The binder covers a largely helical surface of a DinB-like domain-containing protein from Armatimonadota, where leucines, alanines and glycines lie beside loops bearing aromatic and polar side chains.

Target: MSNQLQMGLSELFREVFEGVAPEASGTWFVQGKEAIFDAVQQLPAADASVRKCGMSASIGAHVRHLCYYLQLFNANLREENPDSDWEGSWAVQEFDEESWQRLREELREEYDFAVDWYRSEPTYVDDEQAIYAIANLAHAAYHLGAIRALLPVAGRS

Starting minibinder, 67 residues: QEFRDFSFEEIAALLSILMAEAQVGEYEELLENEDITDEEREEIRELIKYNKSRIEKIIEFLRRRRQ

The two are predicted to dock like this:
Amino acid sequence: MSNQLQMGLSELFREVFEGVAPEASGTWFVQGKEAIFDAVQQLPAADASVRKCGMSASIGAHVRHLCYYLQLFNANLREENPDSDWEGSWAVQEFDEESWQRLREELREEYDFAVDWYRSEPTYVDDEQAIYAIANLAHAAYHLGAIRALLPVAGRS
Amino acid sequence: QEFRDFSFEEIAALLSILMAEAQVGEYEELLENEDITDEEREEIRELIKYNKSRIEKIIEFLRRRRQ
């Protein structure tokens, strides 16, 4: 993977979670303060737990699944091979304030590990790891989109 | 017969399409909800229109670069 492409992946990954860096030339995903951490920082657990009829998942469930995906990605970077439970990663739809705060802290921890890896200019062990790095970013961008769509509805439930 | 790698800008554009499509998908599911007001429905329809227009603009950007 080229050095410029790697720098771009690290900047896009940061943008999805933290928003644009002060020195960035522009924005690709966010307009204003709608990165993942901005979206969930002030969201009460009750609003994160809203699941209206027809919704596939609450905001909290999206964040939990996103955190699960990051945990798998980070485990792969550590050469670990944990059991996966994709269906179980969606199972929790409702949170109290303590479990919601714990989830947001866990998400921050997993993000911090992953973003440090992107910034480290890694030597990819094979093409599959490069694909996984791109897929990890794509997955995060997808869930940012889903979370942003649900924010206006969650507060009005 | 030479292959050309995607640039950083092309990858970012493709991922922006994915994000906007996720938003449209959630909004279209919300429109099937009978518990929202007519005002909420109109707001959601405008959000769908905005995101679909953004997707079209990104696709046109990609077409110009691949000519």

All structures and changes in binding here come from computation, not experiment. Each mutant is made from and compared with the template, the best binder so far.

Do L18F and N33E damage predicted binding to the target?

Result: They do, and both are dropped. Helix 1 gains an aromatic ring and the loop a negative charge, but neither this mutant nor the template can be placed reliably on the target, so contacts cannot explain the decline.

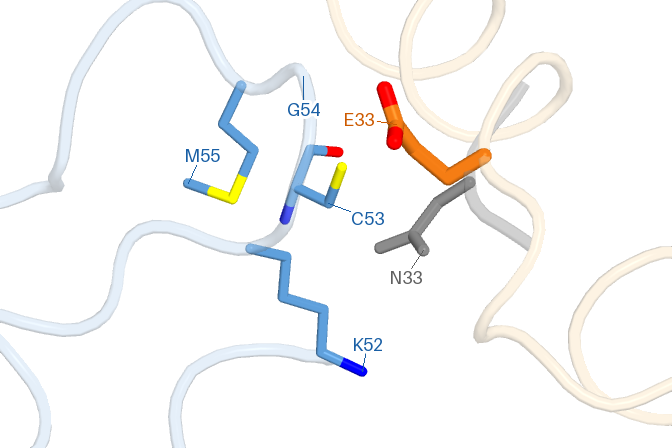
N33E, with the old side chain gray and the new orange, near target K52, C53 and M55 in blue. In every panel, a dashed line is a polar contact in that particular model; some don't hold up in repeat predictions, and the text doesn't count them.

Are E43P and R54L predicted to be favourable or unfavourable for binding?

Result: Neither; the pair looks neutral, and the template stays. Both lie in helix 2. Proline tends to disrupt helices and leucine removes a charge, but the binder's placement remains uncertain.

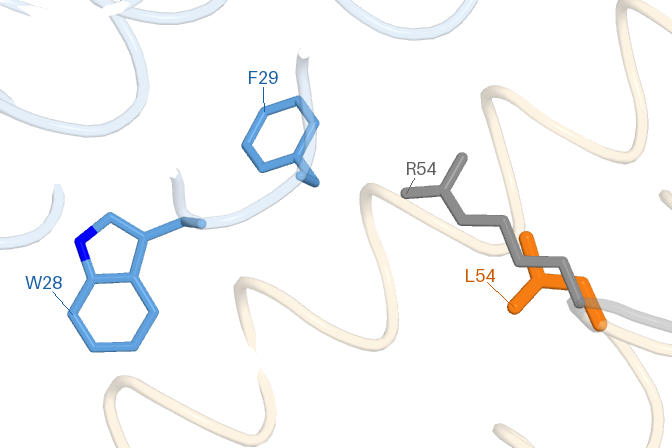
R54L with target W28 and F29.

What does E26R do to the binder's modelled affinity?

Result: It lowers it, so E26 stays. The mutation reverses a charge on helix 1, though without a dependable complex no particular contact can be blamed.

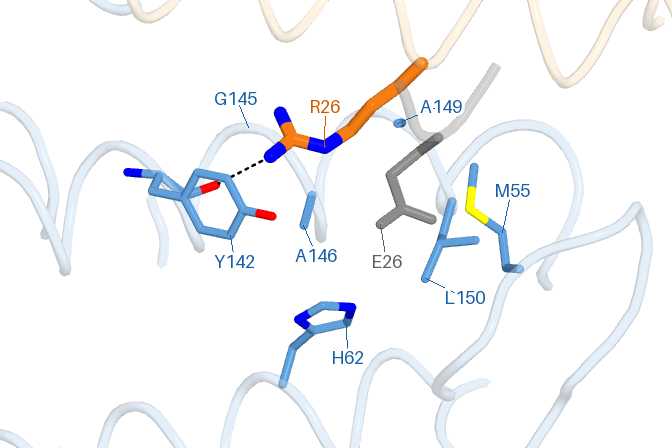
E26R with target M55, H62, A146 and L150.

How does F8Y affect the computed favourability of binding?

Result: It is essentially unaffected, and F8 remains. Tyrosine adds a hydroxyl to this helix 1 ring, and the binding mode is still unresolved.

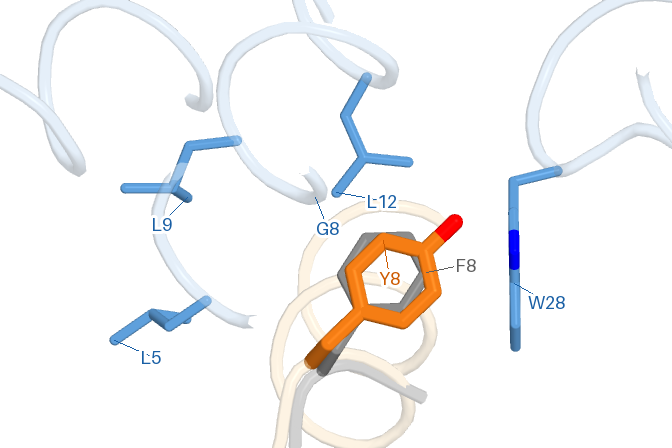
F8Y with target G8, L12 and W28.

Is the mutant with A12V and A13S a predicted gain or loss for binding?

Result: Seemingly a wash, and neither mutation is kept. Helix 1 now has a defined position, with V12 against target L12 and W28 and S13 making no lasting contact, yet this brings no clear advantage.

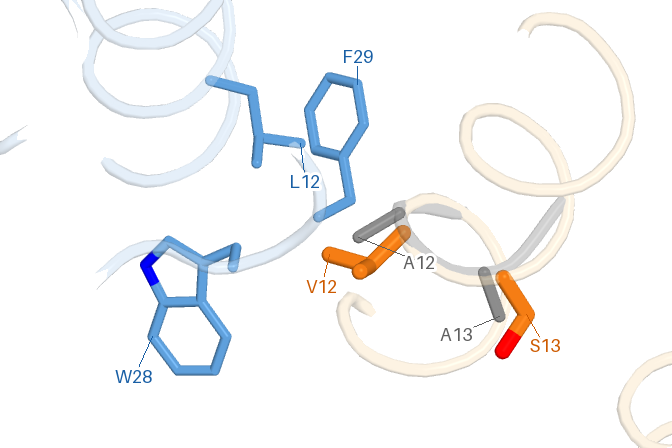
A12V and A13S with target L12, W28 and F29.

If we introduce A22W and Y27N, should we expect the binder to improve?

Result: No, expect no meaningful change; the template stands. Helix 1 gains one aromatic side chain and loses another, with no trustworthy arrangement on the target to interpret.

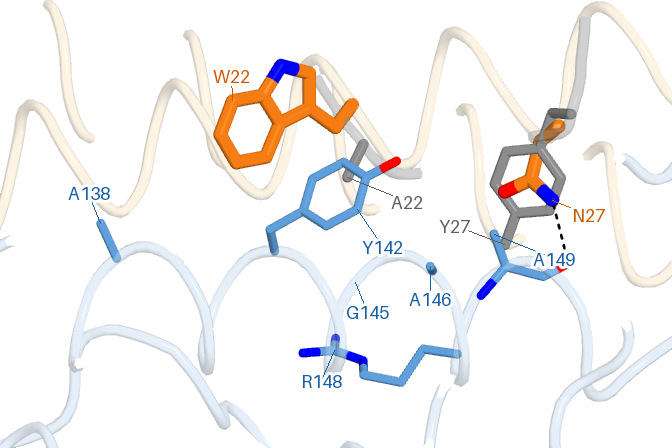
A22W and Y27N with target Y142, G145 and A149.

Does E29I harm modelled binding?

Result: It doesn't; binding looks stable, but the mutation is not adopted. The isoleucine, late in helix 1, rests on target G54, a small contact that apparently adds little.

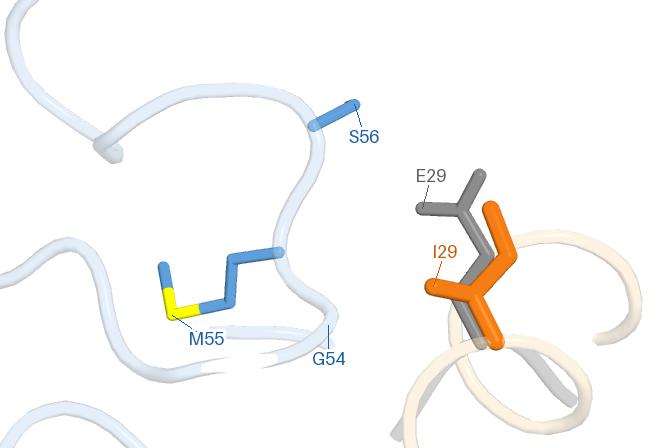
E29I with target G54, M55 and S56.

Is L30Q favourable or unfavourable for predicted binding?

Result: Favourable, and this mutant becomes the template. With leucine the binder has no settled position. Q30, near the end of helix 1, lies against target K52 and hydrogen-bonds to the backbone of target A149. Leucine's side chain cannot make that bond, so the amide plausibly helps fix the helix in place.

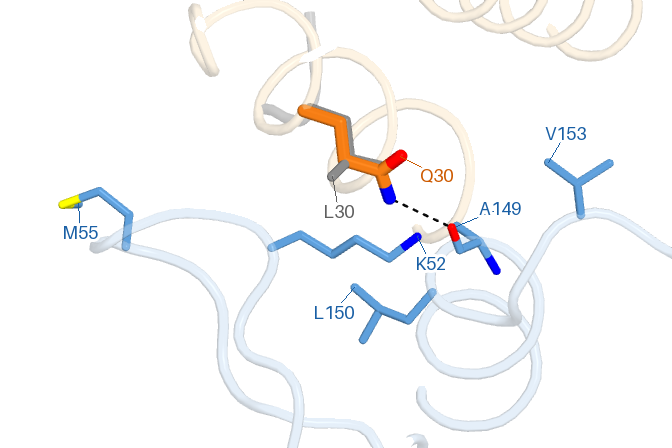
L30Q with target K52, A149 and L150.

What do M19N and N33S do to predicted affinity?

Result: They raise it, and both carry forward. On helix 1, M19 touches target F29, A141 and L144; N19 keeps the F29 contact and hydrogen-bonds to the A141 backbone. In the loop, S33 gives up the bond from N33 to the backbone of target K52. The new bond may outweigh these losses, though neither mutation is tested alone.

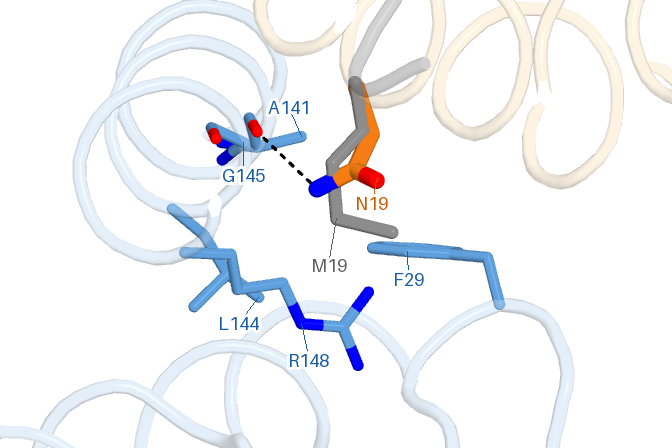
M19N with target F29, A141 and L144.

How is the computed favourability of binding affected by Q23K and D35E?

Result: It goes up, and both join the template. On helix 1, Q23 meets target G145 and A149. The longer K23 also reaches target R148 and S157, hydrogen-bonding to the latter. Loop position 35 has no steady partner before or after.

Elsewhere, binder Y27 bonds to the backbone of target S157 and binder L47 settles against target R156 and S157, while binder S16 leaves target F29. A better hold on the target's C-terminal end may explain the pair's benefit.

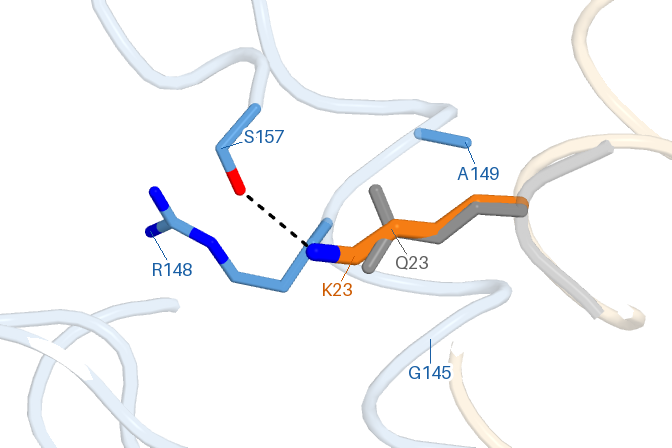
Q23K with target G145, R148, A149 and S157.

Would you call L18I with R54H a gain or a loss for modelled binding?

Result: Seemingly a gain, and both are kept. On helix 1, L18 contacts target A138, whereas I18 contacts target Y142. Position 54 makes no persistent contact either way, and binder A22 loses target A146. Isoleucine's branching may fit the tyrosine better, but an indirect effect of replacing the arginine is also possible.

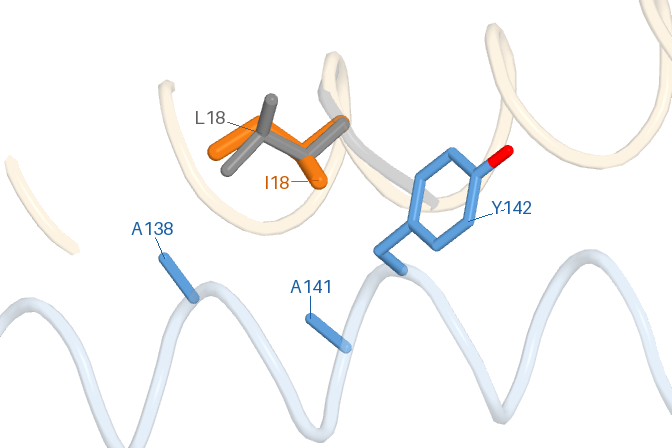
L18I with target A138, A141 and Y142.

Should we expect improvement from F8L and E40Q?

Result: No, expect much the same binding; the template is unchanged. Leucine preserves the ring's contacts with target G8, L12 and W28 and adds target L5, suggesting that this patch does not require an aromatic partner. Position 40, on helix 2, engages the target in neither form.

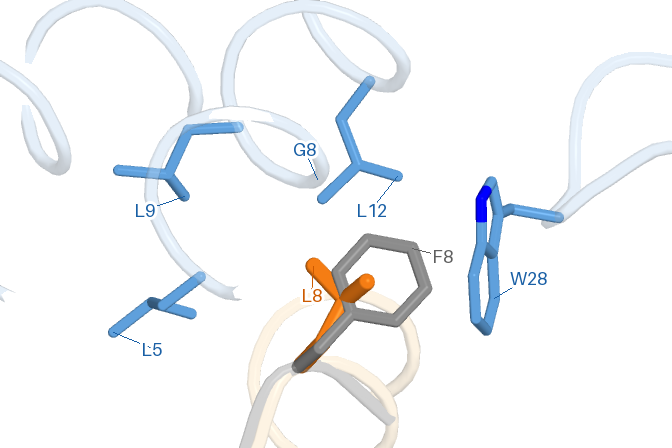
F8L with target L5, G8, L12 and W28.

Does L15A damage predicted binding?

Result: It does, severely, and L15 stays. This helix 1 leucine nestles among target L12, F29, L137, A138 and A141. With alanine, the binder can no longer be placed reliably, probably because a methyl group leaves this hydrophobic pocket unfilled.

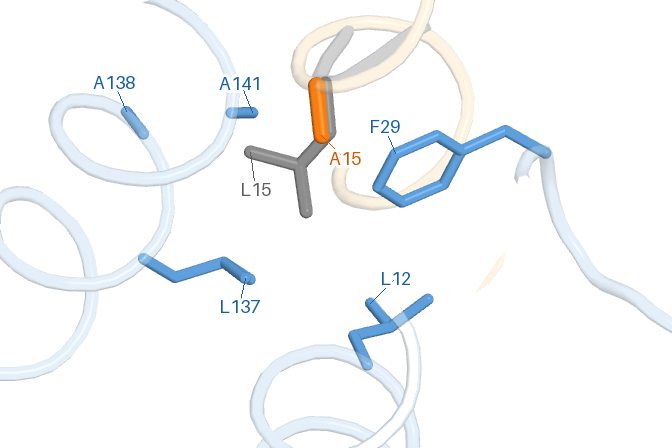
L15A with target L12, F29, L137, A138 and A141.

Is E26I computed to be favourable or unfavourable for binding?

Result: Neither; it looks neutral and is set aside. Isoleucine retains the glutamate's contacts with target A146, A149 and L150 but loses its hydrogen bond to target S56. Binder I11 and S33 pick up target L12 and C53 respectively, while binder K23 and N51 each lose a contact with target S157. These changes may cancel out.

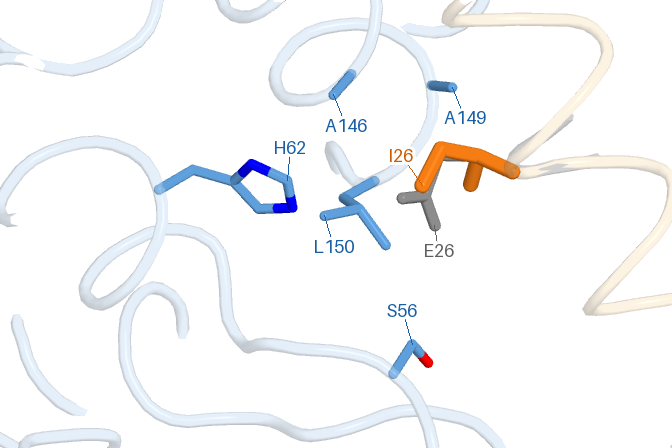
E26I with target S56, A146, A149 and L150.

What does I18M do to expected affinity?

Result: Nothing meaningful, so I18 remains. Both side chains lean on target Y142, which seems to accept either nonpolar shape. Binder R4 gains a salt bridge to target D127 and binder A22 regains target A146, but binder N51 loses its bond to the backbone of target S157.

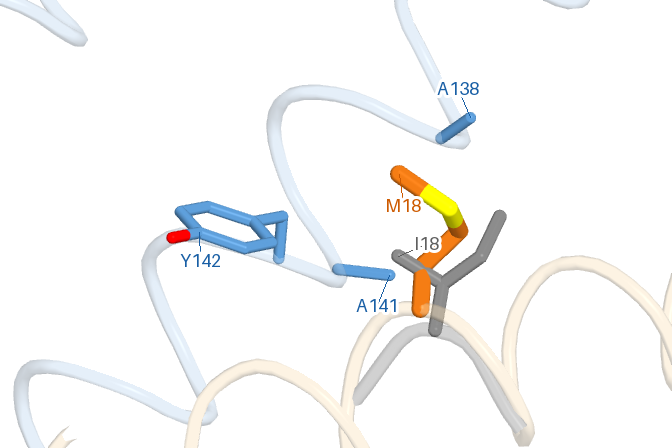
I18M with target A138, A141 and Y142.

How do N19I and Y27H affect the modelled favourability of binding?

Result: It falls sharply, and both are discarded. I19 touches target F29 and A141, and H27 still touches target A149, but the bonds from N19 to the target's A141 backbone and from Y27 to its S157 backbone vanish. Binder K23 also releases target S157, and binder L47 releases target R156. The lost hydrogen bonds are a likely cause, though each mutation's share is unknown.

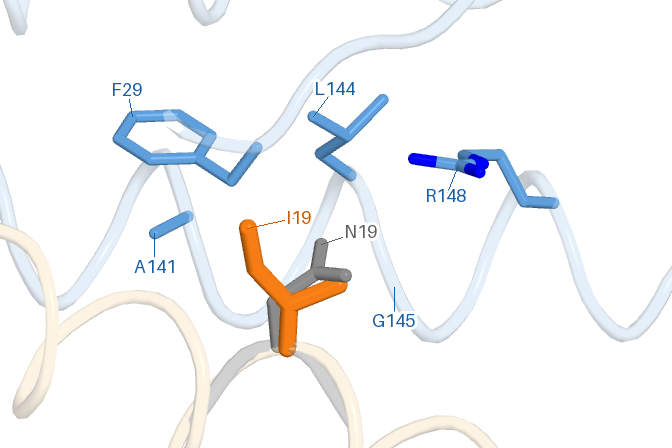
N19I with target F29, A141 and L144.

Is the F8Q mutant a predicted gain or loss for binding?

Result: Seemingly a large loss, so F8 stays. Phenylalanine covers target G8, L12 and W28, whereas glutamine leaves the binding mode undefined. Since leucine is tolerated here, the trouble is probably polarity rather than the missing ring.

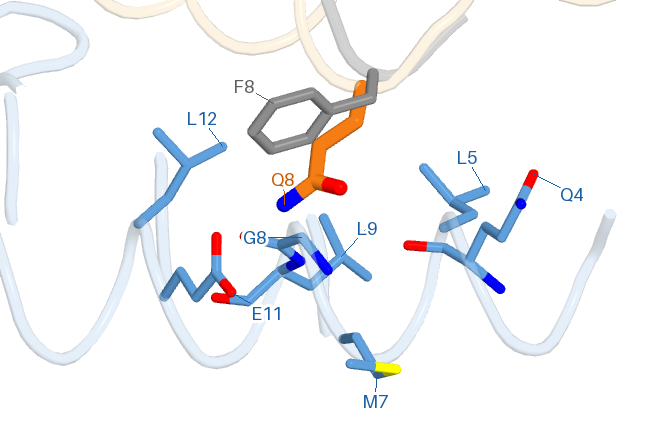
F8Q, overlaid on the template's pose, with target L5, G8, L9 and L12.

If we introduce L15R and E43L, should we expect the binder to improve?

Result: No, expect a steep decline; the template stands. The mutant has no dependable position on the target. Arginine would put a charge into the nonpolar pocket around target L12, F29 and L137, while E43 only grazes target V153 and R156. Given the L15A result, L15R is the likelier cause, although it is not isolated.

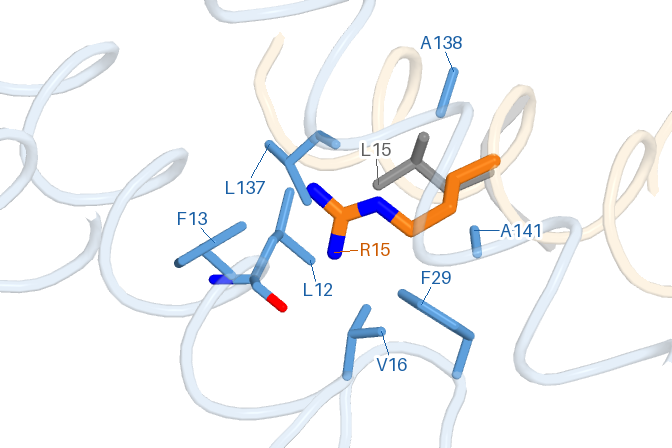
L15R, overlaid on the template's pose, with target L12, F29, L137 and A141.

The best design carries L18I, M19N, Q23K, L30Q, N33S, D35E and R54H. It is predicted to bind far better than the start, with a confidently modelled interface.

Final sequence: QEFRDFSFEEIAALLSIINAEAKVGEYEEQLESEEITDEEREEIRELIKYNKSHIEKIIEFLRRRRQ

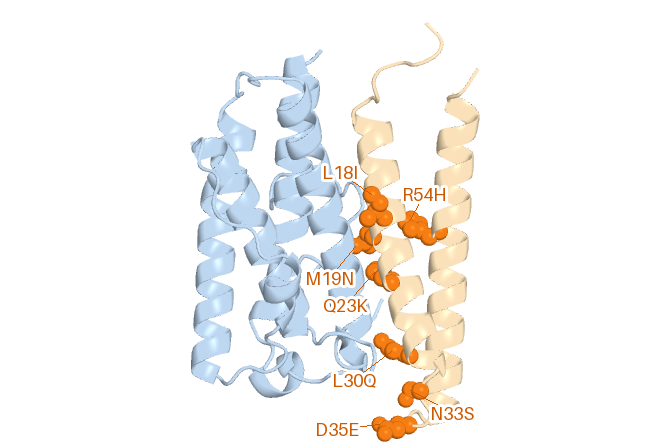
The final complex, with the target pale blue, the binder pale orange and side chains that differ from the start as orange spheres.

Against this target, the predictions favour a binder whose first helix combines hydrophobic packing with hydrogen bonds to the target's backbone. For packing, they favour leucine at binder position 15, a sizeable hydrophobic residue such as phenylalanine or leucine at 8, and isoleucine or methionine at 18. For backbone bonds, they favour N19, Q30 and Y27, which reach target A141, A149 and S157 respectively, while binder K23, L47 and N51 also hold the target's C-terminal end. Of these polar choices, only Q30 is tested alone.

Binder position 26 accepts glutamate or isoleucine, although arginine there sets back the starting design. The changes most disfavoured in the predictions are shrinking L15 or, probably, giving it a charge, putting glutamine at 8, and giving up the hydrogen bonds of N19 and Y27 together.